Student: The target is a bacterial deaminase: MSAPIGPYSPIVRAGSLVVTSGQLGILPSETGPVLVEGGTSAQLRQALANALELLSSEALRIEDVIKATVFLVDMSEFANVNEVWIEFFAGHRPARTAIGVSALPLGASIEIELWAVDPSESSI

The starting binder is an antibody Fv: VH: EVQLVESGGGLVQPGGSLRLSCAASGFTFSDYWMHWVRQAPGKGLEWVAVVLPYNGITNYADSVKGRFTISADTSKNTAYLQMNSLRAEDTAVYYCSREKSLGTAGSDYWGQGTLVTVSS VL: DIQMTQSPSSLSASVGDRVTITCRASQDILIFLAWYQQKPGKAPKLLIYSATFLQSGVPSRFSGSRSGTDFTLTISSLQPEDFATYYCQQLNENYYSLTFGQGTKVEIK

Co-folded model of the target and the binder:
Amino acid sequence: MSAPIGPYSPIVRAGSLVVTSGQLGILPSETGPVLVEGGTSAQLRQALANALELLSSEALRIEDVIKATVFLVDMSEFANVNEVWIEFFAGHRPARTAIGVSALPLGASIEIELWAVDPSESSI
Amino acid sequence: EVQLVESGGGLVQPGGSLRLSCAASGFTFSDYWMHWVRQAPGKGLEWVAVVLPYNGITNYADSVKGRFTISADTSKNTAYLQMNSLRAEDTAVYYCSREKSLGTAGSDYWGQGTLVTVSS
Amino acid sequence: DIQMTQSPSSLSASVGDRVTITCRASQDILIFLAWYQQKPGKAPKLLIYSATFLQSGVPSRFSGSRSGTDFTLTISSLQPEDFATYYCQQLNENYYSLTFGQGTKVEIK
Repeated sequence: MSAPIGPYSPIVRAGSLVVTSGQLGILPSETGPVLVEGGTSAQLRQALANALELLSSEALRIEDVIKATVFLVDMSEFANVNEVWIEFFAGHRPARTAIGVSALPLGASIEIELWAVDPSESSI
Repeated sequence: EVQLVESGGGLVQPGGSLRLSCAASGFTFSDYWMHWVRQAPGKGLEWVAVVLPYNGITNYADSVKGRFTISADTSKNTAYLQMNSLRAEDTAVYYCSREKSLGTAGSDYWGQGTLVTVSS
Repeated sequence: DIQMTQSPSSLSASVGDRVTITCRASQDILIFLAWYQQKPGKAPKLLIYSATFLQSGVPSRFSGSRSGTDFTLTISSLQPEDFATYYCQQLNENYYSLTFGQGTKVEIK
């Protein structure tokens, strides 16, 4: 599980609502987090894996995700983002926003955040 | 209801070829990873190959690379395994399976299997 | 190249026993691990997905846990229908490949 690289929580629960911080395609190393090789698609696969590990710590699954935000440095990669999306989500379709940005932390090419609703919290 | 039905197994001589089919129904075929997994008599499970029909991405176990080809036909909701240069060690029951997704890791539906026997 | 070491290869147990089966990954695989049950002549049946989540229709006596690269399947109180072979399976999300553990045969004592 990736540790935060600043003064924030990687995941927060507010009742049935669970949200992640922005997730990058990083792995831990002795010198701190390192971006995976392989460009935007590889970074997105790793960022999604990191986000799902966080949701799992709250006993949530990918099917519990209702909203995703994708921050992308190079919008020409949008089709590649969609291919990785199908790989991970299969038939599940959260609401999604994708926007272009000028830069991301650590020089990353993509960042994602996920919002989930805990179905065991029936008040929503 | 999700269903997977394998067909095309049989007896074949070493060096021969055989094509397996996995007919799928009850889900959006293009959205799910489809696997072939085999089990030799009295042995454990061995992954063989995978395809994502949406974009045609594939991968293979080292033991079958260059001899086997997995494919998908979205118009027929069917995955195929073309097996060439068959060897005795390819004798197994071949299952197709649907992975829930990469994000969930697990194959929730399996066919009943089709037997391939490679012998003289 | 990820290797999965499953142990034990077999065990004998009585109805009512607590049974624990382990898989160790050769590197970090996060949550990308599943557990299957297989009875002779049948296709495998998914028990646990994403390391810890119970598949629909699977009895609650089955559970999965993770500690780093060590994964455990637990049957809290073994029932007669649980005598079977169990497999772990990892998924490599970067290379789209699967690896199964060698299997654990659970036999009646």

Where do they meet?

Tutor: The heavy chain, HC, covers the helix carrying E83, I86, E87 and F88 and the following loop with A90, G91 and R93. The light chain, LC, lies along the helix from R45 to S56 and also reaches R61, E87 and F88. Binder residues carry HC or LC, and the others are the target's. Numbering runs sequentially along each chain, following no antibody scheme. Every structure and outcome here is a prediction, with no measured affinity behind it.

Student: The starting design is our incumbent, the best so far. What does the first trial, HC Y32->D / HC K100->H, do?

Tutor: HC Y32 rests on A90 and G91, while HC K100 only grazes E63 and A90. The pair is predicted to be severely damaging, and no reliable pose emerges. Aspartate probably covers that small-residue loop poorly compared with a ring, but either change could be responsible.

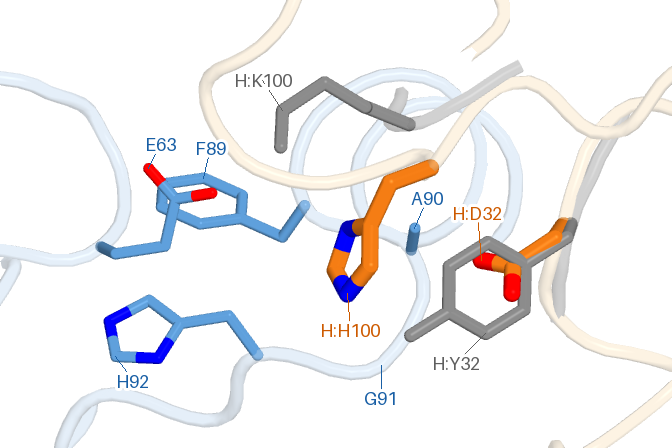
HC Y32->D / HC K100->H is overlaid on the incumbent's pose near E63, A90 and G91, with old side chains gray, new ones orange and target residues blue. Here and below, any dashes link polar atoms that lie close in one sampled model; the text follows the consensus of the predictions, so the two can differ.

Student: What about LC F53->Y?

Tutor: LC F53 lies against S56, A59, L60 and R61. The modelled interaction gets weaker. The variant cannot be placed with confidence, so contacts don't explain what the added hydroxyl costs.

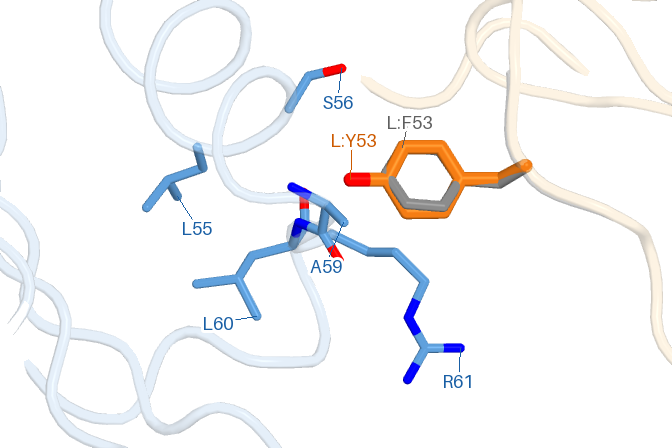
LC F53->Y is overlaid on the incumbent's pose beside S56, A59, L60 and R61.

Student: And HC D31->Q / LC F53->Y?

Tutor: HC D31 touches A90 and forms a salt bridge with R93, and LC F53 covers the patch around L60. Together the changes are predicted to be very damaging. The pose is uncertain, but the drop exceeds that for the tyrosine alone, suggesting that neutral glutamine cannot replace the charge facing R93.

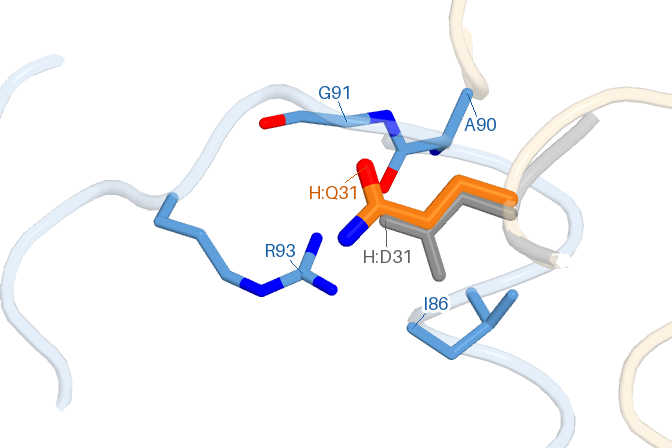
HC D31->Q is overlaid on the incumbent's pose near I86, A90 and R93.

Student: How does HC D31->E / HC G103->F fare?

Tutor: HC D31 pairs with R93, and HC G103 makes a backbone-to-backbone hydrogen bond with F88. The modelled interaction gets much weaker, leaving no dependable pose. Glutamate keeps the charge but reaches further, while phenylalanine adds bulk where the backbones approach closely. Either could upset the fit.

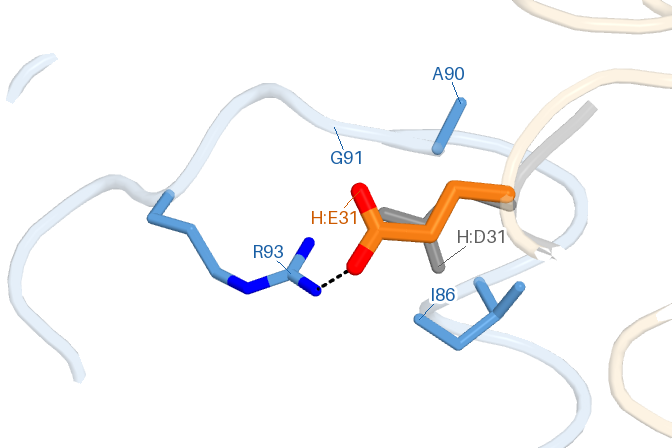
HC D31->E is shown with I86, A90, G91 and R93.

Student: What happens with HC T104->K?

Tutor: HC T104 only brushes I62 and E63. The change is predicted to be strongly damaging. Lysine might seem a natural partner for E63, but there is no trustworthy pose to show such a pairing. Perhaps the short, branched threonine helps shape CDR-H3, or lysine lacks room.

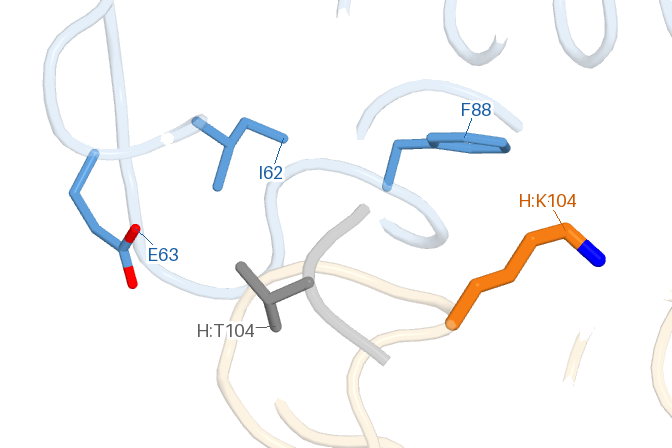
HC T104->K is overlaid on the incumbent's pose beside I62, E63 and F88.

Student: And HC S101->I, in the same loop?

Tutor: HC S101 hydrogen-bonds to the backbone of F88. Here the modelled interaction gets far weaker, and the binder's placement becomes uncertain. Isoleucine removes the hydroxyl and adds a branched hydrocarbon, probably a poor match for a close polar contact.

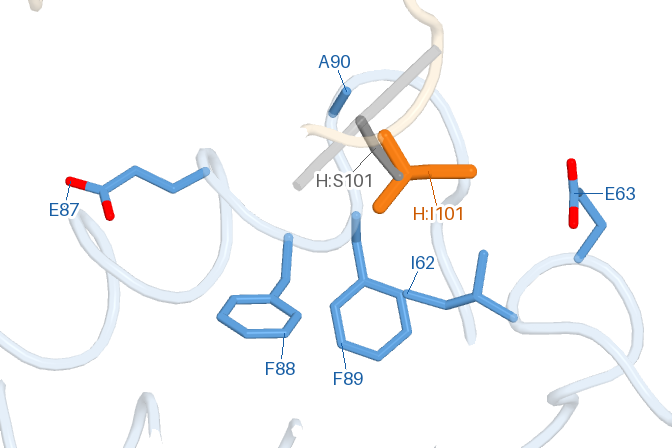
HC S101->I is shown with E87, F88, F89 and A90.

Student: What comes of HC W33->H / HC L102->Y?

Tutor: Both original residues lie against E87 and hydrogen-bond to its backbone, and HC L102 also touches F88. The combination is predicted to be highly damaging, with no convincing pose. Histidine offers less surface than tryptophan, and tyrosine may crowd the leucine's space, but their effects aren't separated.

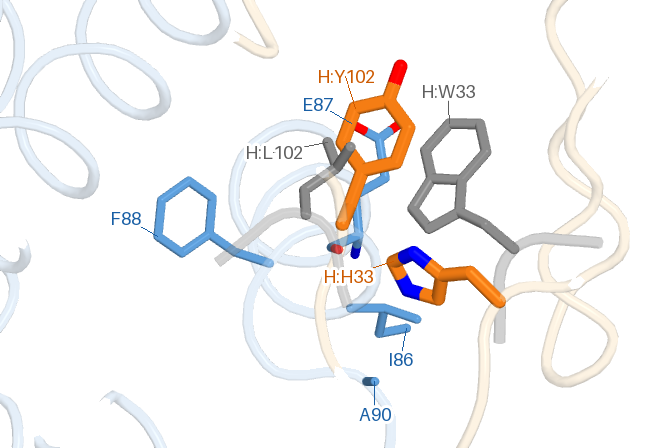
HC W33->H / HC L102->Y is shown with I86, E87 and F88.

Student: How about HC Y54->L / LC F53->W?

Tutor: HC Y54 leans on E83 and I86, and LC F53 spans S56, A59, L60 and R61. The modelled interaction gets weaker. HC L54 keeps only I86, while LC W53 keeps L60 and R61. Elsewhere HC D31 gains I86 and LC I31 loses L52. Both replacements seem to cover their patches less fully, even though tryptophan is the larger ring system.

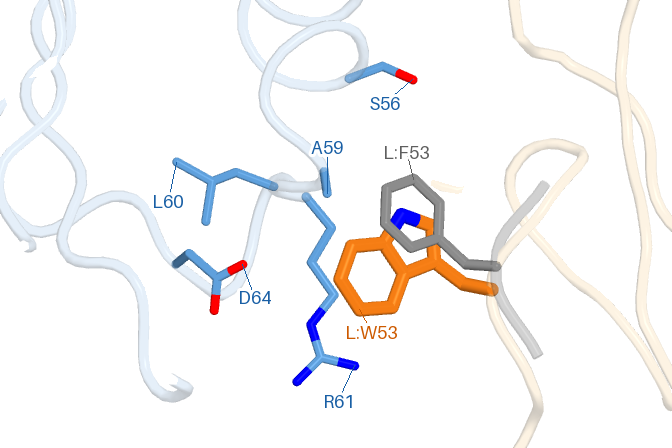
LC F53->W is shown with S56, A59, L60 and R61.

Student: What does LC T52->V / LC F53->L give?

Tutor: LC T52 has marginal contact with S56, at the edge of the patch under LC F53. This pair is predicted to be very damaging. No pose is secure enough to read. Losing the flat ring may matter, as may losing threonine's hydroxyl.

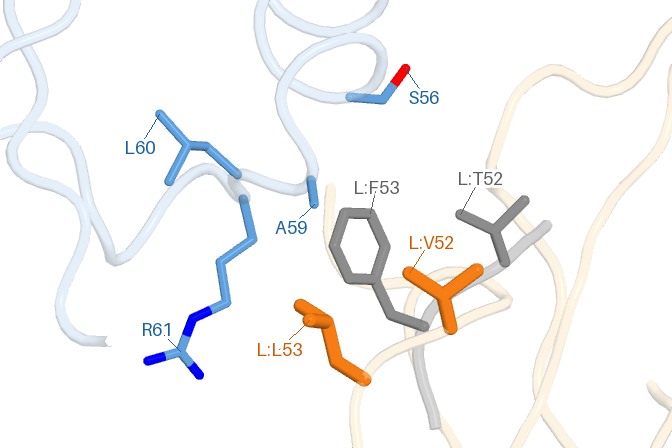
LC T52->V / LC F53->L is shown with S56, A59, L60 and R61.

Student: And HC D31->K?

Tutor: HC D31 sits by A90 and bridges to R93. The modelled interaction gets much weaker, without a settled pose. The likely reason is that a positive side chain now faces arginine, turning attraction into repulsion.

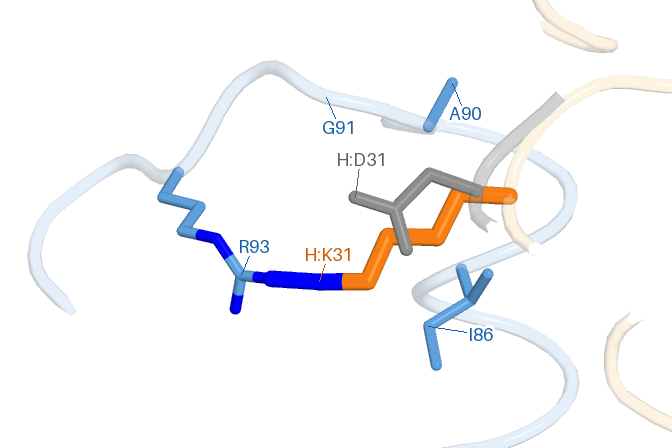
HC D31->K is shown with I86, A90, G91 and R93.

Student: What about HC N55->H / HC S101->I?

Tutor: HC N55 skims E83 and E87, and HC S101 bonds to the F88 backbone. The changes are predicted to be severely damaging, and the pose is unresolved. Isoleucine alone already costs a great deal, so this says little about histidine, except that it offers no rescue.

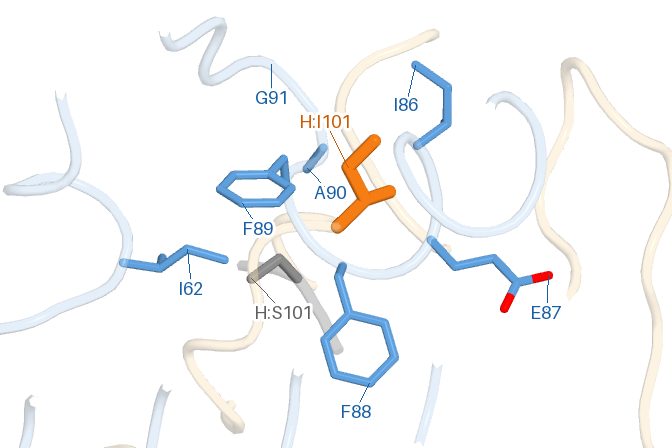
HC S101->I is overlaid on the incumbent's pose near E87, F88 and F89.

Student: How does LC I31->L / LC F32->I turn out?

Tutor: LC I31 fits against L52, E53 and S56, and LC F32 against A49 and F88. The modelled interaction gets far weaker, with no reliable placement. Both replacements remain hydrophobic, so shape probably matters at one or both positions.

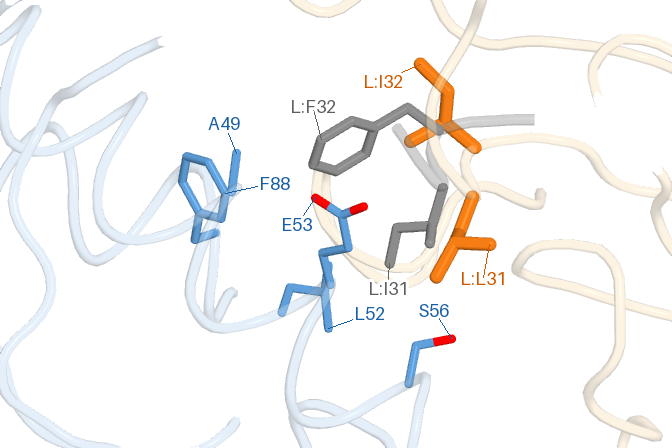
LC I31->L / LC F32->I is shown with A49, L52, E53, S56 and F88.

Student: What does HC Y32->N do?

Tutor: HC Y32 covers A90 and G91. Replacing it is predicted to be strongly damaging. New contacts can't be assigned, but this trial isolates the position. Alanine and glycine leave the backbone accessible, and a broad ring plausibly lies on it better than a short polar side chain.

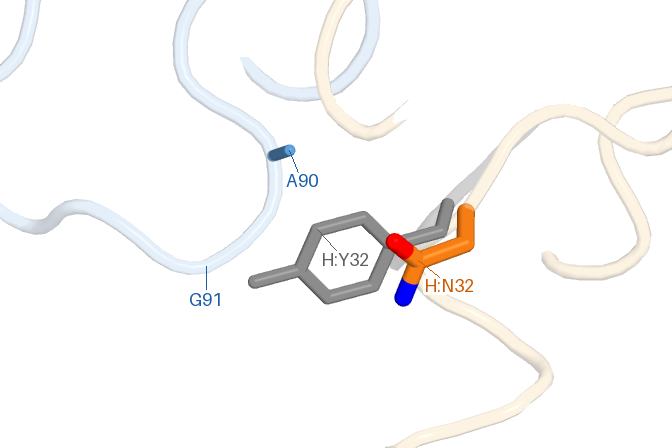
HC Y32->N is shown with A90 and G91.

Student: And LC F53->I?

Tutor: LC F53 rests on S56 and the stretch from A59 to R61. The modelled interaction gets much weaker, and no credible pose remains. Hydrophobicity alone seems insufficient here. A preference for a flat ring would also fit the leucine trial.

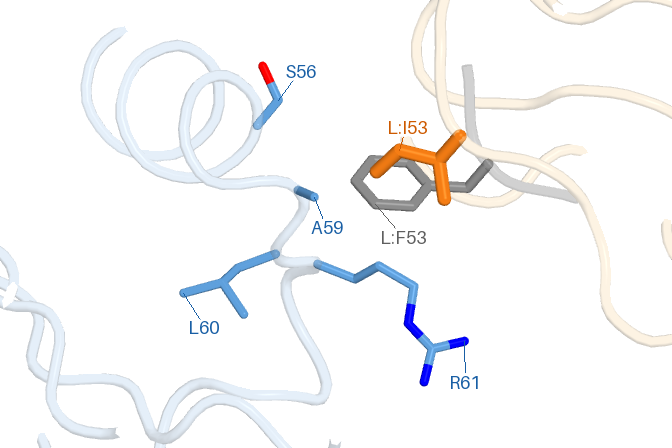
LC F53->I is shown with S56, A59, L60 and R61.

Student: What happens with HC Y32->L / HC L102->Y?

Tutor: HC Y32 meets A90 and G91, and HC L102 meets E87 and F88. The exchange is predicted to be highly damaging, leaving the pose in doubt. Every replacement tried at either position has fared badly, but tyrosine at HC 102 never appears alone, so the blame can't be divided.

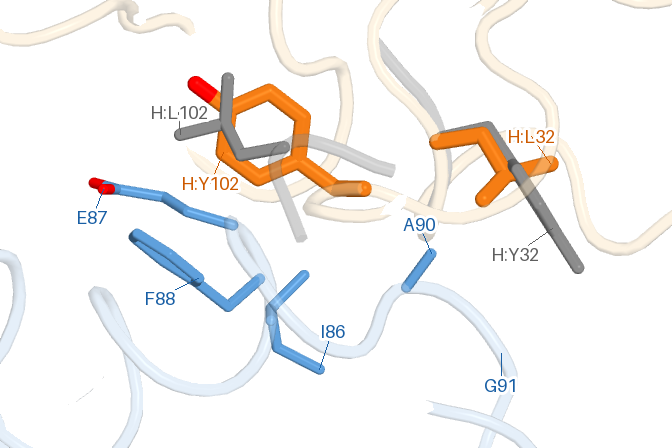
HC Y32->L / HC L102->Y is overlaid on the incumbent's pose near E87, F88, A90 and G91.

Student: How about LC F53->Y / LC E93->Y?

Tutor: LC F53 touches S56, A59, L60 and R61, while LC E93 lies against F88. The pair is predicted to be strongly advantageous and becomes the incumbent. LC Y53 loses S56, keeps the rest and hydrogen-bonds to the L60 backbone. LC Y93 keeps F88, extends over Q46 and A49, and hydrogen-bonds to Q46.

Since LC F53->Y alone is predicted to be damaging, the gain points to LC E93->Y, either by itself or in cooperation with it. A ring probably suits the nonpolar A49 and F88 better than a carboxylate does, while tyrosine can still offer glutamine a polar partner.

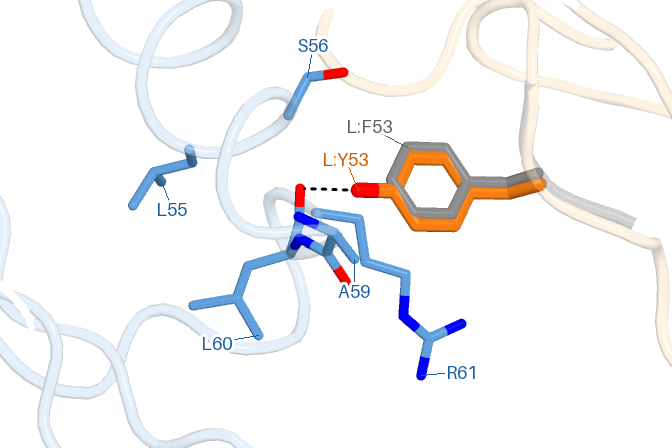
LC F53->Y is shown with S56, A59, L60 and R61.

Student: With both tyrosines carried forward, what does HC E99->I do?

Tutor: HC E99 has no persistent contact with the target. The modelled interaction gets much stronger, making this the incumbent. HC I99 makes no lasting contact either, though LC Y93 now also reaches R45. The contacts hardly explain so large a gain. Isoleucine may steady the base of CDR-H3, or removing a negative charge may ease the approach to an acidic surface.

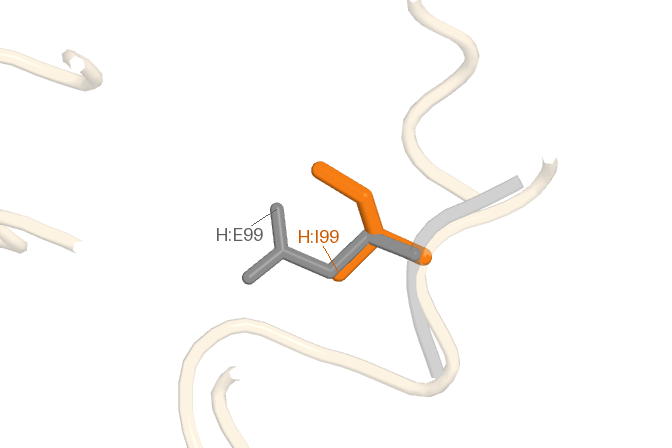
HC E99->I is shown with no target residue near enough to draw.

Student: Which design is best overall?

Tutor: The one carrying HC E99->I / LC F53->Y / LC E93->Y, whose interface is confidently modelled and whose predicted interaction is far stronger than at the start: VH: EVQLVESGGGLVQPGGSLRLSCAASGFTFSDYWMHWVRQAPGKGLEWVAVVLPYNGITNYADSVKGRFTISADTSKNTAYLQMNSLRAEDTAVYYCSRIKSLGTAGSDYWGQGTLVTVSS VL: DIQMTQSPSSLSASVGDRVTITCRASQDILIFLAWYQQKPGKAPKLLIYSATYLQSGVPSRFSGSRSGTDFTLTISSLQPEDFATYYCQQLNYNYYSLTFGQGTKVEIK

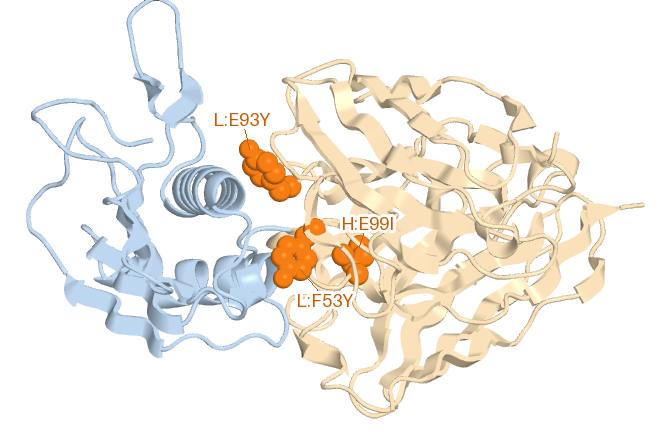
The whole final complex has the target in pale blue and the binder in pale orange, with side chains that differ from the start as orange spheres.

Student: What does this target want from a binder?

Tutor: The predictions favor a close fit to the backbone of E87 and F88, with hydrogen bonds from HC W33, HC S101, HC L102 and HC G103. That suggests keeping HC 101 small and polar, and probably keeping glycine at HC 103. Nearby they favor a ring at HC 32 over A90 and G91, and aspartate at HC 31 facing R93. The best model also pairs HC K100 with E63 and LC R66 with E53.

On the light chain, they favor retaining the hydrophobic shapes of LC I31 and LC F32, and placing tyrosine at LC 93 across R45, Q46, A49 and F88. LC 53 appears to suit a six-membered aromatic ring, with tyrosine favored only alongside LC Y93. Behind the interface, isoleucine is preferred to glutamate at HC 99.

They argue against reversing the charge at HC 31, short polar residues at HC 32, aliphatic residues at LC 53, and extra bulk from HC 101 to HC 104, where the clearest evidence is against isoleucine at HC 101 and lysine at HC 104.